The starting design is an antibody Fv directed at small ribosomal subunit protein uS15 from Picrophilus torridus.

Starting design: VH: QVQLQESGPGLVKPSETLSLTCTVSGFSLILSSLHWVRQAPGKGLEWLGVIEGVVGTEYNTPFTSRLTISVDTSKNQFSLKLSSVTAADTAVYYCAREENLYLLHWGQGTLVTVSS VL: EIVLTQSPDFQSVTPKEKVTITCRASQSVSSHLHWYQQKPDQSPKLLIKHASTLVSGIPSRFSGSGSGTDFTLTINSLEAEDAATYYCQQGYSDIWTFGQGTKLEIK

Target: MARMHTRKRGRSGSKRIEVRERPSWIQYSDDEIKEMIVKMRKQGMTKSMIGIRLRDQYAIPGTRPVLHMKLGQVLKENNLESDVPEDLQALIERYKRAMKHLSLNKHDMNNKRKAQLIMSKMLRLIRYYKRTSRLPQDWSLERVLQ

This is the structural model for those sequences.
């Protein structure tokens, strides 16, 4: 609380900073900011992109100094934490299990076929989500499967 | 570094099966969507179909009964088979790699002539 | 099937002039419309992706615009090397299609 005594704001042609708990230039309520975050997430933006957009377009420096919450916590409260849609995430996990089994049992041709089918389903679903802007165009399956 | 190269016979007799192979390098076949596109002499581009990974195929409607696209991961190849060909199937055939709903990397193309 | 209709089919143009090519889709393809250039005896070359994004390495005289059903490729100061056939392609549906092509020649 050492910074809690506040002097009258200086005058300028732009907004001024107030330094107690919340920057004084933030013109949005907590609920309005959360709604912006949810909307941007539903439009397919990653956590990183949302943070940049809040800072660059809305002058919100981050969710922690303003909402006292991490961006991930805001998304989690709205069931939007994962950057990857639930059905695609499930396929990724099924594929990883199938590949782990193959590494131990490399002659299991039924499991090899299953892994191939899961991969084809994932690629088709990724195309759909990129087409509908639920995934970013630069999203990479290869990076996720490392 | 990404490369695609078509190969196969340049001449195919009517009623036979046209068979082409695309050899690839610089990317993972099994993580890719790979396309065949053709172009009859003096005509436009015609999309034939795609294979997504190893088994997921989608074919253009006129070709659903005649076209097969397949992958051989051991050879870094994917292939086209078009059965019961006629003179109308004479074209340059391209293989291409999809990136984000468009075709960024193309092979050089191979001419296939259907003639007696 | 989504039909792409290009206009014009053919255009003879003077160097340094502005050239406009249109592509009309029979139904909305959102922004999933892409432009290719093809020179004689060459493979197609991607110019514009997602309606308006210039591909790295493509000269800035090329630009694209549009969304939904109506799209435009513009060449803002035609150079002799731009004599080619231009195609639009939609990646919106499971069955991809190309426009019929627009051939540009130099006067």
């Amino acid at each position: 609380m050492a910074r809690m005594h506040t002097r009258k704001r200086g005058r300028s042609g732009s907004k001024r900073i107030e330094v107690r708990e919340r920057p004084s230039w933030i013109q949005y309520s907590d609920d309005e900011i959360k709604e912006m975050i949810v909307k941007m997430r539903k439009q397919g933006m990653t956590k990183s992109m949302i943070g940049i957009r809040l800072r660059d377009q809305y002058a919100i420096p981050g969710t922690r100094p303003v909402l006292h919450m991490k961006l991930g916590q805001v998304l989690k409260e709205n069931n939007l934490e994962s950057d990857v849609p639930e059905d695609l995430q499930a396929l990724i996990e099924r594929y990883k299990r199938a590949m782990k089994h193959l590494s131990l049992n490399k002659h299991d041709m039924n499991n090899k076929r299953k892994a191939q089918l899961i991969m084809s389903k994932m690629l088709r679903l990724i195309r759909y989500y990129k087409r509908t802007s639920r995934l970013p165009q630069d999203w990479s399956l290869e990076r996720v499967l490392q | 570094q990404v490369q695609l190269q078509e190969s196969g016979p340049g001449l195919v007799k009517p009623s036979e099966t046209l068979s082409l192979t695309c050899t690839v390098s610089g990317f993972s076949l099994i993580l890719s969507s790979l396309h065949w596109v053709r172009q009859a002499p003096g005509k436009g581009l015609e999309w034939l179909g795609v294979i997504e990974g190893v088994v997921g195929t989608e074919y253009n409607t006129p070709f659903t009964s005649r076209l097969t696209i397949s992958v051989d991961t051991s050879k870094n190849q994917f292939s086209l088979k078009l059965s019961s060909v006629t003179a109308a199937d004479t074209a340059v055939y391209y293989c291409a790699r999809e990136e984000n709903l468009y075709l960024l990397h193309w092979g050089q193309g191979t001419l296939v002539t259907v003639s007696s | 099937e989504i039909v792409l209709t290009q206009s014009p089919d053919f255009q003879s143009v003077t160097p340094k002039e502005k050239v406009t090519i249109t592509c009309r889709a029979s139904q909305s393809v959102s922004s999933h419309l892409h432009w290719y250039q093809q020179k004689p005896d060459q493979s197609p070359k991607l110019l514009i992706k997602h309606a308006s994004t210039l591909v790295s390495g493509i000269p800035s005289r090329f630009s694209g615009s549009g969304s939904g059903t109506d799209f435009t490729l513009t060449i803002n100061s035609l150079e002799a090397e731009d004599a080619a056939t231009y195609y639009c392609q939609q990646g919106y549906s499971d069955i991809w299609t190309f426009g019929q092509g627009t051939k540009l020649e130099i006067k």

All structures and binding outcomes here are a model's predictions, not measurements. Numbering is sequential along each chain. Binder residues are marked heavy or light, and unmarked residues belong to the target.

The Fv sits along a target helix rich in positive charge. Heavy Glu52, heavy Glu58, heavy Glu98 and light Asp94 form salt bridges along Arg124, Arg127 and Arg131. Toward one end, heavy Leu31, heavy Val54 and heavy Val55 meet Met119, Gln116 and Leu117. At the other, heavy Asn100 and light His50 reach the loop residue Gln137. Each round makes replacements in the baseline, the best design so far.

## Round 1

What happens on changing light histidine 32 to serine and light aspartate 94 to glutamate? The histidine rests against Arg131 and hydrogen-bonds to its backbone, while the aspartate pairs with its charge.

Result: The pair is predicted to destabilize the complex and is dropped. Light Ser32 has no steady contact, and light Glu94 switches to Arg124. Loosening the hold on Arg131 probably explains the loss.

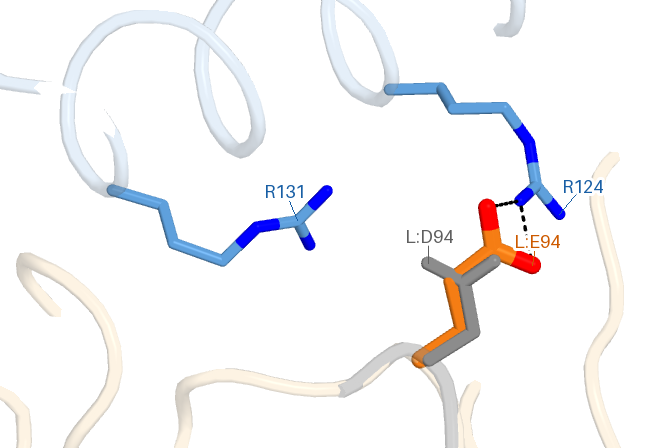
Light aspartate 94 to glutamate near Arg124 and Arg131, with the old side chain gray, the new one orange and target residues blue. Throughout, dashed lines are the polar contacts of just the one model drawn; the discussion ignores those that don't recur across predictions.

## Round 2

How does the design respond to heavy valine 55 to tryptophan with light histidine 32 to aspartate? The valine touches Leu117 and makes a backbone hydrogen bond to Ser120; the histidine holds Arg131.

Result: The variant is far less likely to bind, by the model, and the baseline stands. It cannot be placed reliably on the target, so no contacts show which replacement is responsible.

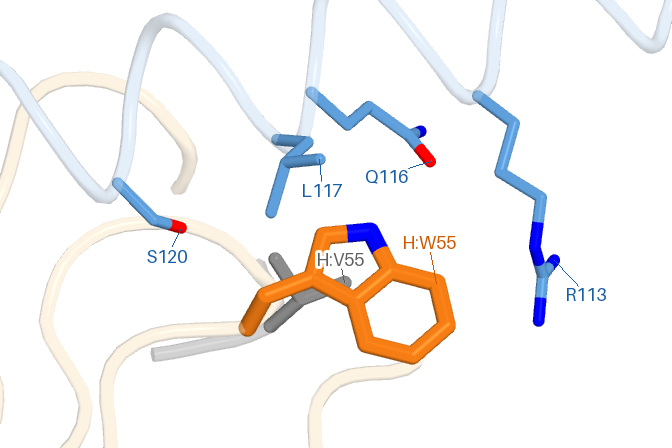
Heavy valine 55 to tryptophan, with Arg113, Gln116, Leu117 and Ser120.

## Round 3

What does light glycine 91 to aspartate do? The glycine only grazes Arg131.

Result: This replacement is expected to hurt and is not kept. The aspartate forms no salt bridge. Heavy Leu101 gains contact with Lys130, but light Tyr92 lets go of Arg131 and heavy Val55 loses its bond to Ser120. The acid seems to disturb existing contacts without supplying its own.

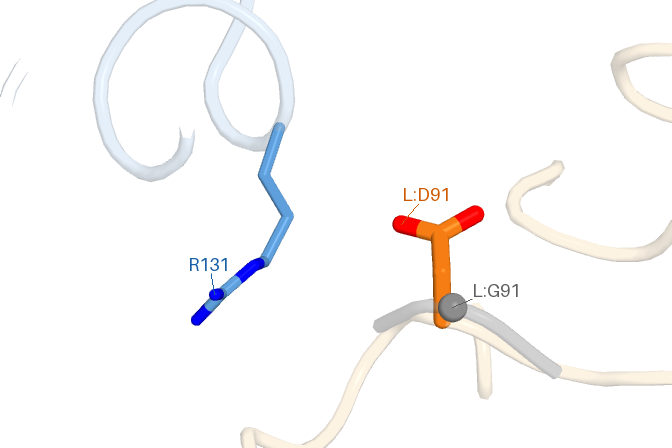
Light glycine 91 to aspartate beside Arg131.

## Round 4

What follows from heavy glutamate 52 to phenylalanine with light histidine 50 to threonine? The glutamate bridges to Arg124 and Arg127, touches Leu123 and makes a backbone hydrogen bond to Ser120. The histidine touches and hydrogen-bonds to Gln137.

Result: The pair outperforms the baseline in silico by a large margin, and both replacements carry forward. Heavy Phe52 keeps the backbone bond and lies across Ser120, Leu123, Arg124 and Arg127. Light Thr50 has no steady contact, and heavy Val55 loses its Ser120 bond. Arginines have hydrocarbon stems beneath their charged tips, and with Leu123 these plausibly offer a good seat for a ring. The two replacements' contributions are not separated, however.

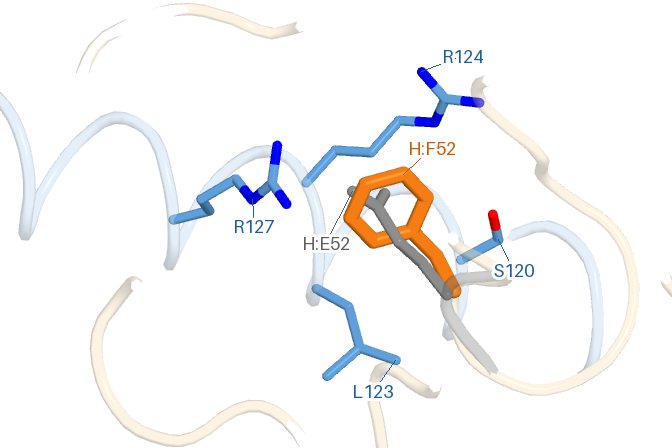
Heavy glutamate 52 to phenylalanine among Ser120, Leu123, Arg124 and Arg127.

## Round 5

How does light glycine 91 to aspartate fare on this baseline? The glycine still just brushes Arg131.

Result: It is predicted to be deleterious, with some doubt, and is set aside. This time the aspartate makes a salt bridge and a backbone hydrogen bond to Arg131, and heavy Glu98 settles against Arg127. Yet light Tyr92 again loses its packing against Arg131, suggesting that these neighbors compete for the arginine.

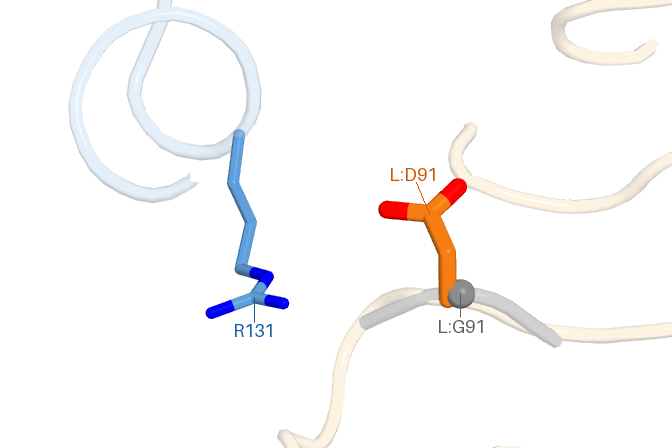
Light glycine 91 to aspartate, shown with Arg131.

## Round 6

What is the effect of light serine 93 to glutamate? The serine skims Arg127 and Arg131.

Result: The change is predicted to be neutral, so the baseline stays. The glutamate only grazes Arg131, while heavy Glu58 loses its Arg124 bridge and light Tyr92 its Arg131 packing. Merely placing an acid near arginines appears to add little.

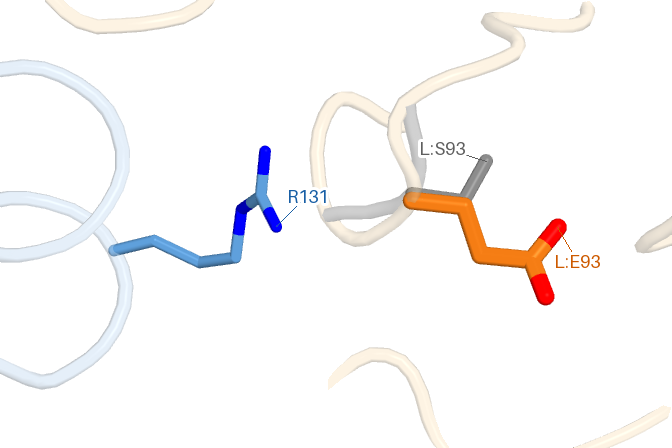
Light serine 93 to glutamate near Arg131.

## Round 7

What comes of light histidine 32 to tryptophan with light tryptophan 96 to aspartate? The histidine holds Arg131, and the original tryptophan leans on Arg127.

Result: By the model, binding is about as likely as before, and neither is kept. Light Trp32 preserves the histidine's contacts and reaches Gln137, whereas light Asp96 scarcely meets Arg127. Heavy Glu98 gains packing against Arg127, and light Tyr92 loses it against Arg131. Gains and losses may cancel.

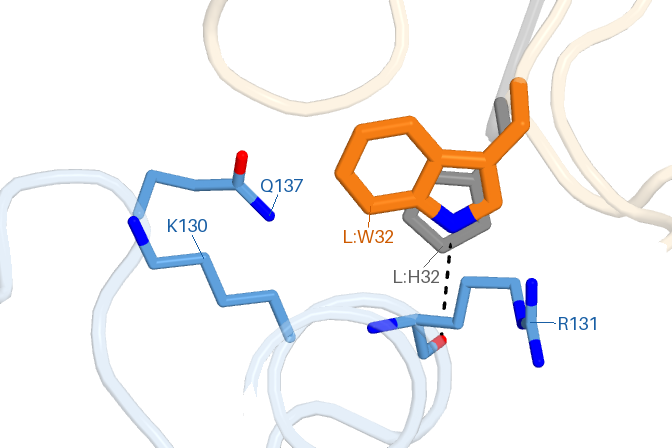
Light histidine 32 to tryptophan, with Lys130, Arg131 and Gln137.

## Round 8

What happens with heavy phenylalanine 52 to glutamate and heavy glutamate 98 to aspartate? The ring covers Ser120, Leu123, Arg124 and Arg127, and heavy Glu98 pairs with Arg127.

Result: Together they are predicted to destabilize the complex greatly and are discarded. Both new acids bridge to Arg127, and heavy Ser33 hydrogen-bonds to it. However, light Trp96 loses its Arg127 contact and heavy Thr57 its backbone bond to Arg124. The added polar contacts seem a poor substitute for the ring, though the shorter acid at heavy 98 may also contribute.

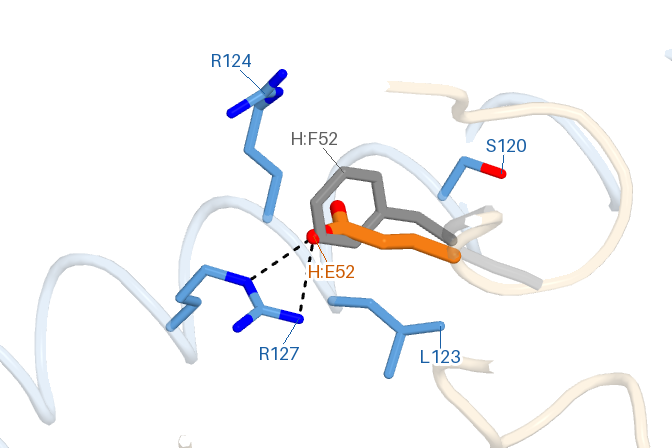
Heavy phenylalanine 52 to glutamate among Ser120, Leu123, Arg124 and Arg127.

## Round 9

What does light aspartate 94 to glutamate do alone? The aspartate forms a salt bridge with Arg131.

Result: The variant performs like the baseline in silico and is not adopted. The longer acid loses the bridge and only brushes Arg127, while heavy Val55 picks up Arg113. This bridge looks dispensable here, perhaps because water competes well for both charges.

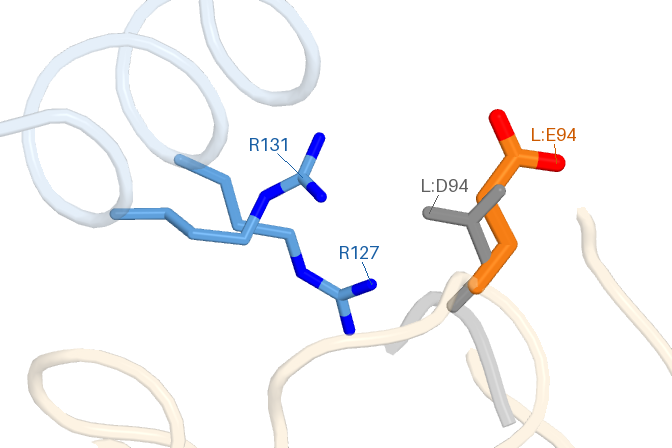
Light aspartate 94 to glutamate, with Arg127 and Arg131.

## Round 10

How does heavy phenylalanine 52 to glutamate fare alongside heavy asparagine 100 to glutamine? The ring occupies the patch around Leu123, and the asparagine hydrogen-bonds to Lys130 and the Gln137 backbone.

Result: This combination underperforms severely in silico, leaving the baseline unchanged. Heavy Gln100 holds Gln137 but loses Lys130. Heavy Glu52 bridges to Arg127 and light Asp94 to Arg124, yet heavy Thr57 and light Trp96 lose the same contacts as in round 8. Removing the ring is common to both rounds, making it the likeliest cause.

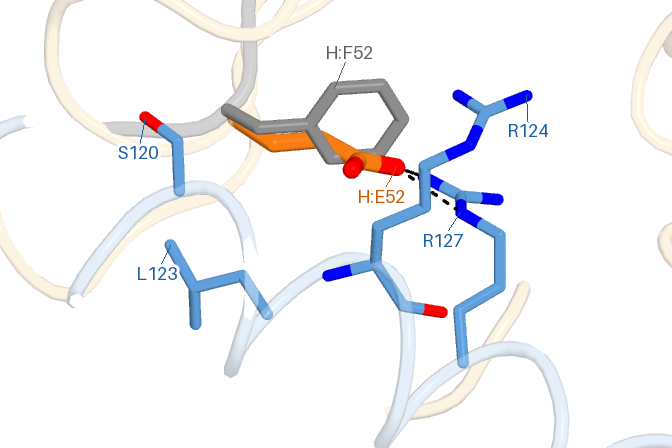
Heavy phenylalanine 52 to glutamate, shown with Ser120, Leu123, Arg124 and Arg127.

## Round 11

What is the effect of heavy asparagine 100 to aspartate? The amide hydrogen-bonds to Lys130 and the backbone of Gln137.

Result: The replacement is predicted to be deleterious and is dropped. The aspartate bridges to Lys130 but loses Gln137, and heavy Phe52, heavy Thr57 and heavy Glu58 lose polar contacts with Ser120 or Arg124. An amide can donate a hydrogen bond to a backbone carbonyl and a carboxylate cannot, which may explain the preference.

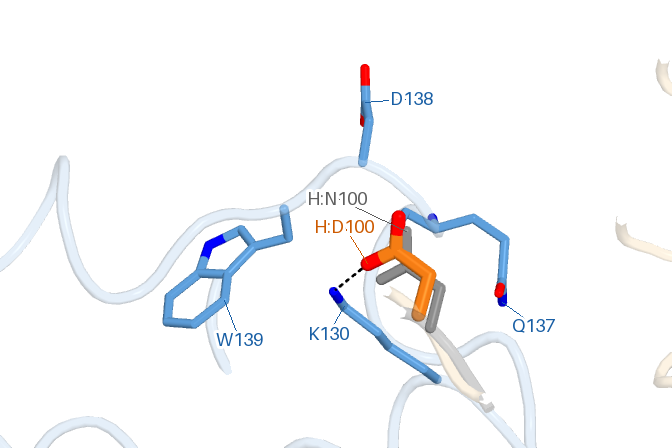
Heavy asparagine 100 to aspartate, with Lys130, Gln137, Asp138 and Trp139.

## Round 12

What follows from heavy valine 54 to asparagine? The valine sits against Gln116.

Result: The model makes this variant less likely to bind, so valine stays. Asparagine also sits against Gln116, and the contacts do not explain the difference. One possibility is the cost of partly burying an amide without a hydrogen-bond partner.

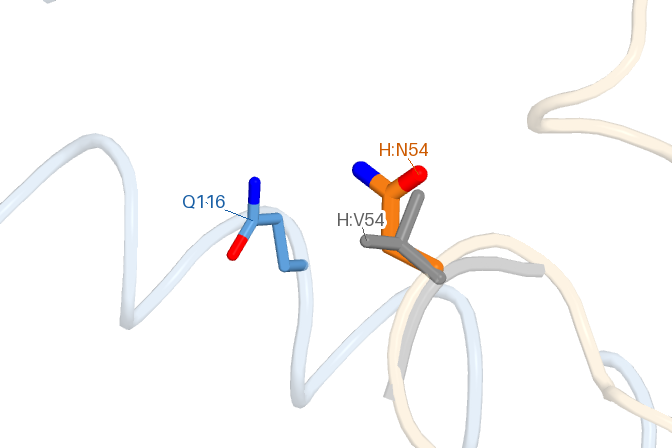
Heavy valine 54 to asparagine beside Gln116.

## Round 13

What happens with heavy glycine 53 to leucine and heavy glycine 56 to leucine? The first grazes Leu123, and the second makes a backbone hydrogen bond to Ser120.

Result: The pair is expected to hurt greatly and is discarded. The model finds no dependable placement for the Fv. Glycine fits tight spaces and unusual backbone angles, so at least one of these positions may need its smallness or flexibility.

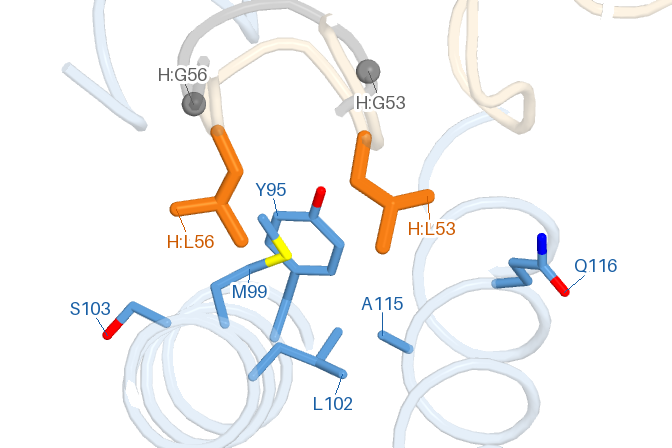
Heavy glycines 53 and 56 to leucine, with the old binder overlaid on the new pose near Tyr95, Met99, Leu102, Ser103, Ala115 and Gln116.

## Round 14

What does heavy threonine 57 to aspartate do? The threonine hydrogen-bonds to Arg124 through its backbone.

Result: It is expected neither to help nor to hurt, and the baseline stands. The bond persists, plausibly because it does not rely on the side chain. Heavy Val55 reaches Arg113 and heavy Glu58 reaches Met1 and Ala2, without evident benefit.

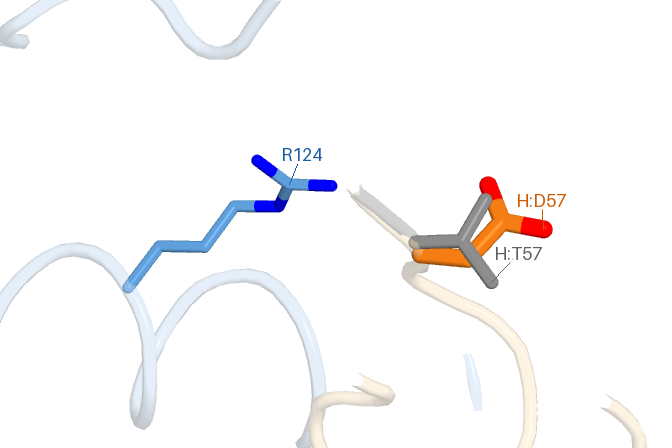
Heavy threonine 57 to aspartate beside Arg124.

## Round 15

How does light histidine 32 to serine fare alone? The histidine lies against Arg131 and bonds to its backbone.

Result: Serine is predicted to destabilize the complex and is not kept. It makes no lasting contact, and light Asp94 loses its Arg131 bridge. Farther off, heavy Phe52 and heavy Glu58 lose their bonds to Ser120 and Arg124. Serine is probably too short to do the ring's job, which also fits round 1.

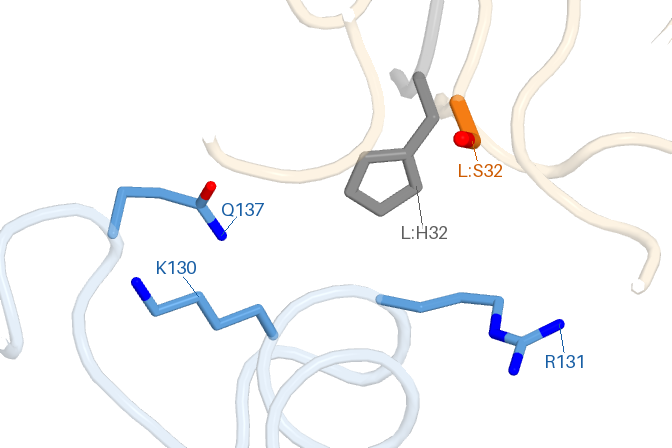
Light histidine 32 to serine, with Lys130, Arg131 and Gln137.

## Round 16

What if light histidine 32 to serine comes with light glycine 91 to aspartate? The histidine holds Arg131, which the glycine only skims.

Result: The combination is predicted to be neutral and is not adopted. Light Asp91 makes a salt bridge and a backbone bond to Arg131, while light Ser32 hardly reaches it and light Tyr92 lets go. Compared with round 15, the aspartate appears to compensate for the missing histidine, so its value seems to depend on its neighbors.

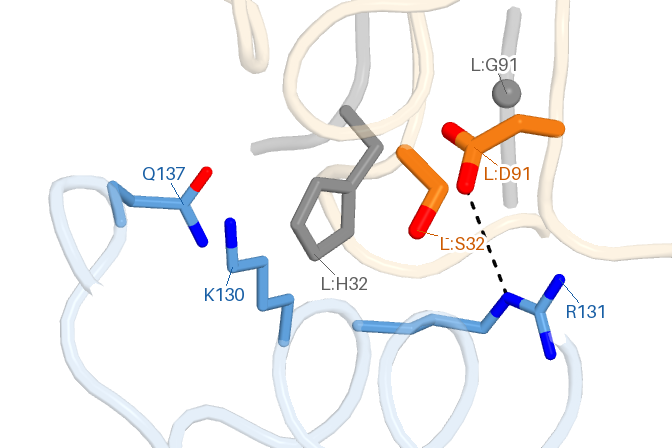
Light histidine 32 to serine and light glycine 91 to aspartate, with Lys130, Arg131 and Gln137.

## Round 17

What comes of heavy leucine 31 to aspartate with light histidine 32 to glutamate? The leucine nestles against Met119 and Glu142, and the histidine against Arg131.

Result: Binding becomes far less likely, by the model, and both are dropped. No reliable arrangement emerges, so any explanation is tentative. An acid at heavy 31 would give up nonpolar contact and could repel Glu142, while the other replacement removes the ring beside Arg131.

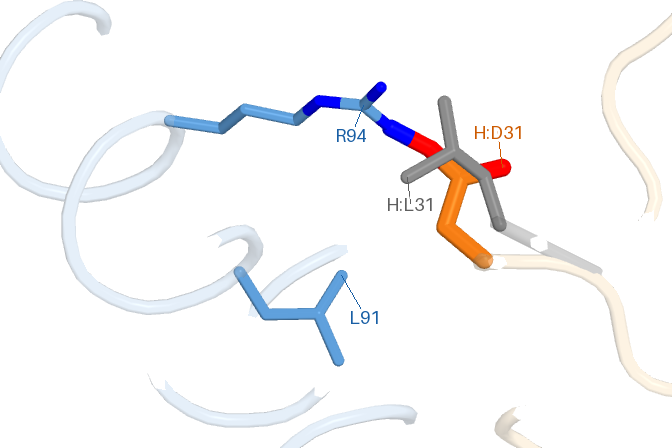
Heavy leucine 31 to aspartate, with the old binder overlaid on the new pose near the target's Leu91 and Arg94.

## Round 18

What is the effect of light tyrosine 92 to glutamine? The tyrosine rests on Arg131 and makes a backbone hydrogen bond to it.

Result: Glutamine is predicted to be slightly beneficial and enters the baseline. The packing goes, but the backbone bond stays, and light Gly91 and light Ser93 add their own backbone bonds to Arg131. Removing the bulky ring may let the loop settle around the arginine.

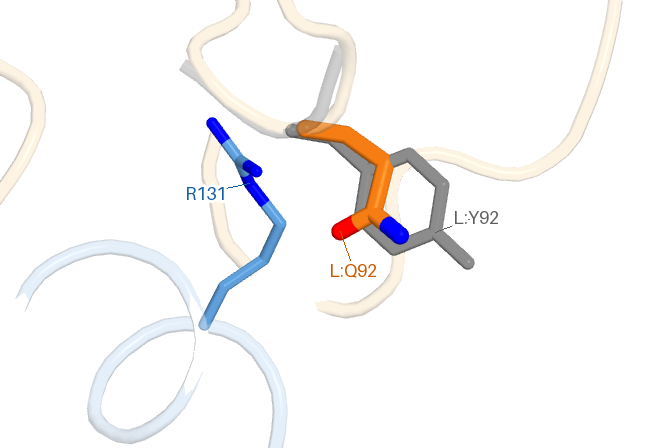
Light tyrosine 92 to glutamine beside Arg131.

## Round 19

What happens with heavy serine 33 to methionine and light glycine 91 to aspartate? The serine just brushes Leu123, and the glycine now makes a backbone bond to Arg131.

Result: The pair slightly outperforms the baseline in silico, and both are kept. Heavy Met33 lies against Arg127, and light Asp91 adds an Arg131 salt bridge to its backbone bond. Light Asp94 gains a bridge to Arg127, while light Gln92 and light Ser93 lose their Arg131 bonds. The aspartate may fit more easily with the neighboring tyrosine gone, but the gain could equally come from the methionine.

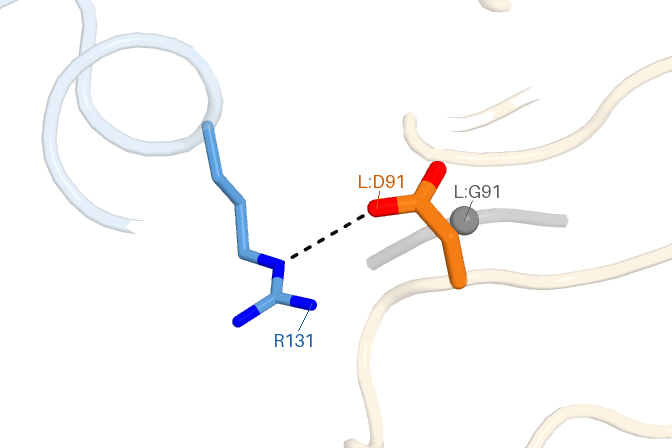
Light glycine 91 to aspartate next to Arg131.

## The final design

The best design overall comes from round 19 and is predicted to be far more likely to bind than the start. It carries heavy serine 33 to methionine, heavy glutamate 52 to phenylalanine, light histidine 50 to threonine, light glycine 91 to aspartate and light tyrosine 92 to glutamine. Its interface is modelled with confidence.

Final design: VH: QVQLQESGPGLVKPSETLSLTCTVSGFSLILSMLHWVRQAPGKGLEWLGVIFGVVGTEYNTPFTSRLTISVDTSKNQFSLKLSSVTAADTAVYYCAREENLYLLHWGQGTLVTVSS VL: EIVLTQSPDFQSVTPKEKVTITCRASQSVSSHLHWYQQKPDQSPKLLIKTASTLVSGIPSRFSGSGSGTDFTLTINSLEAEDAATYYCQQDQSDIWTFGQGTKLEIK

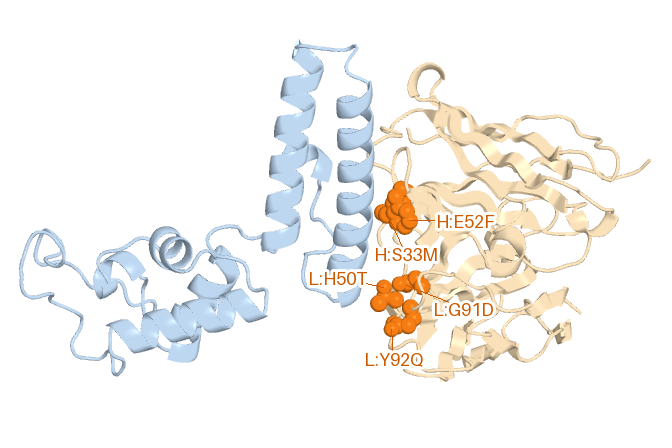
The whole final complex, with the target pale blue, the binder pale orange and side chains that differ from the start as orange spheres.

## What this target wants

Despite the site's positive charge, the predictions favor a nonpolar center. The strongest pattern is an aromatic ring at heavy 52 over Ser120, Leu123, Arg124 and Arg127, although that position never changes alone. Heavy Met33, heavy Leu101 and light Trp96 also surround Arg127, while heavy Glu58 and heavy Glu98 pair with the charges of Arg124 and Arg127.

Toward Gln116 and Met119, the predictions favor keeping nonpolar side chains at heavy 54 and, on evidence from paired replacements, at heavy 31 and a compact one at heavy 55, along with glycines at heavy 53 and 56. At the other end, they favor asparagine at heavy 100 to link Lys130 and Gln137, and a hydrogen-bonding ring at light 32 against Arg131. Glutamine has a slight edge over tyrosine at light 92, and aspartate at light 91 suits only some surroundings.

The predictions argue against trading the central ring for an acid, crowding the heavy 53 to 56 loop, or adding acids simply because the target is basic. A new salt bridge is best judged together with the packing and hydrogen bonds it displaces.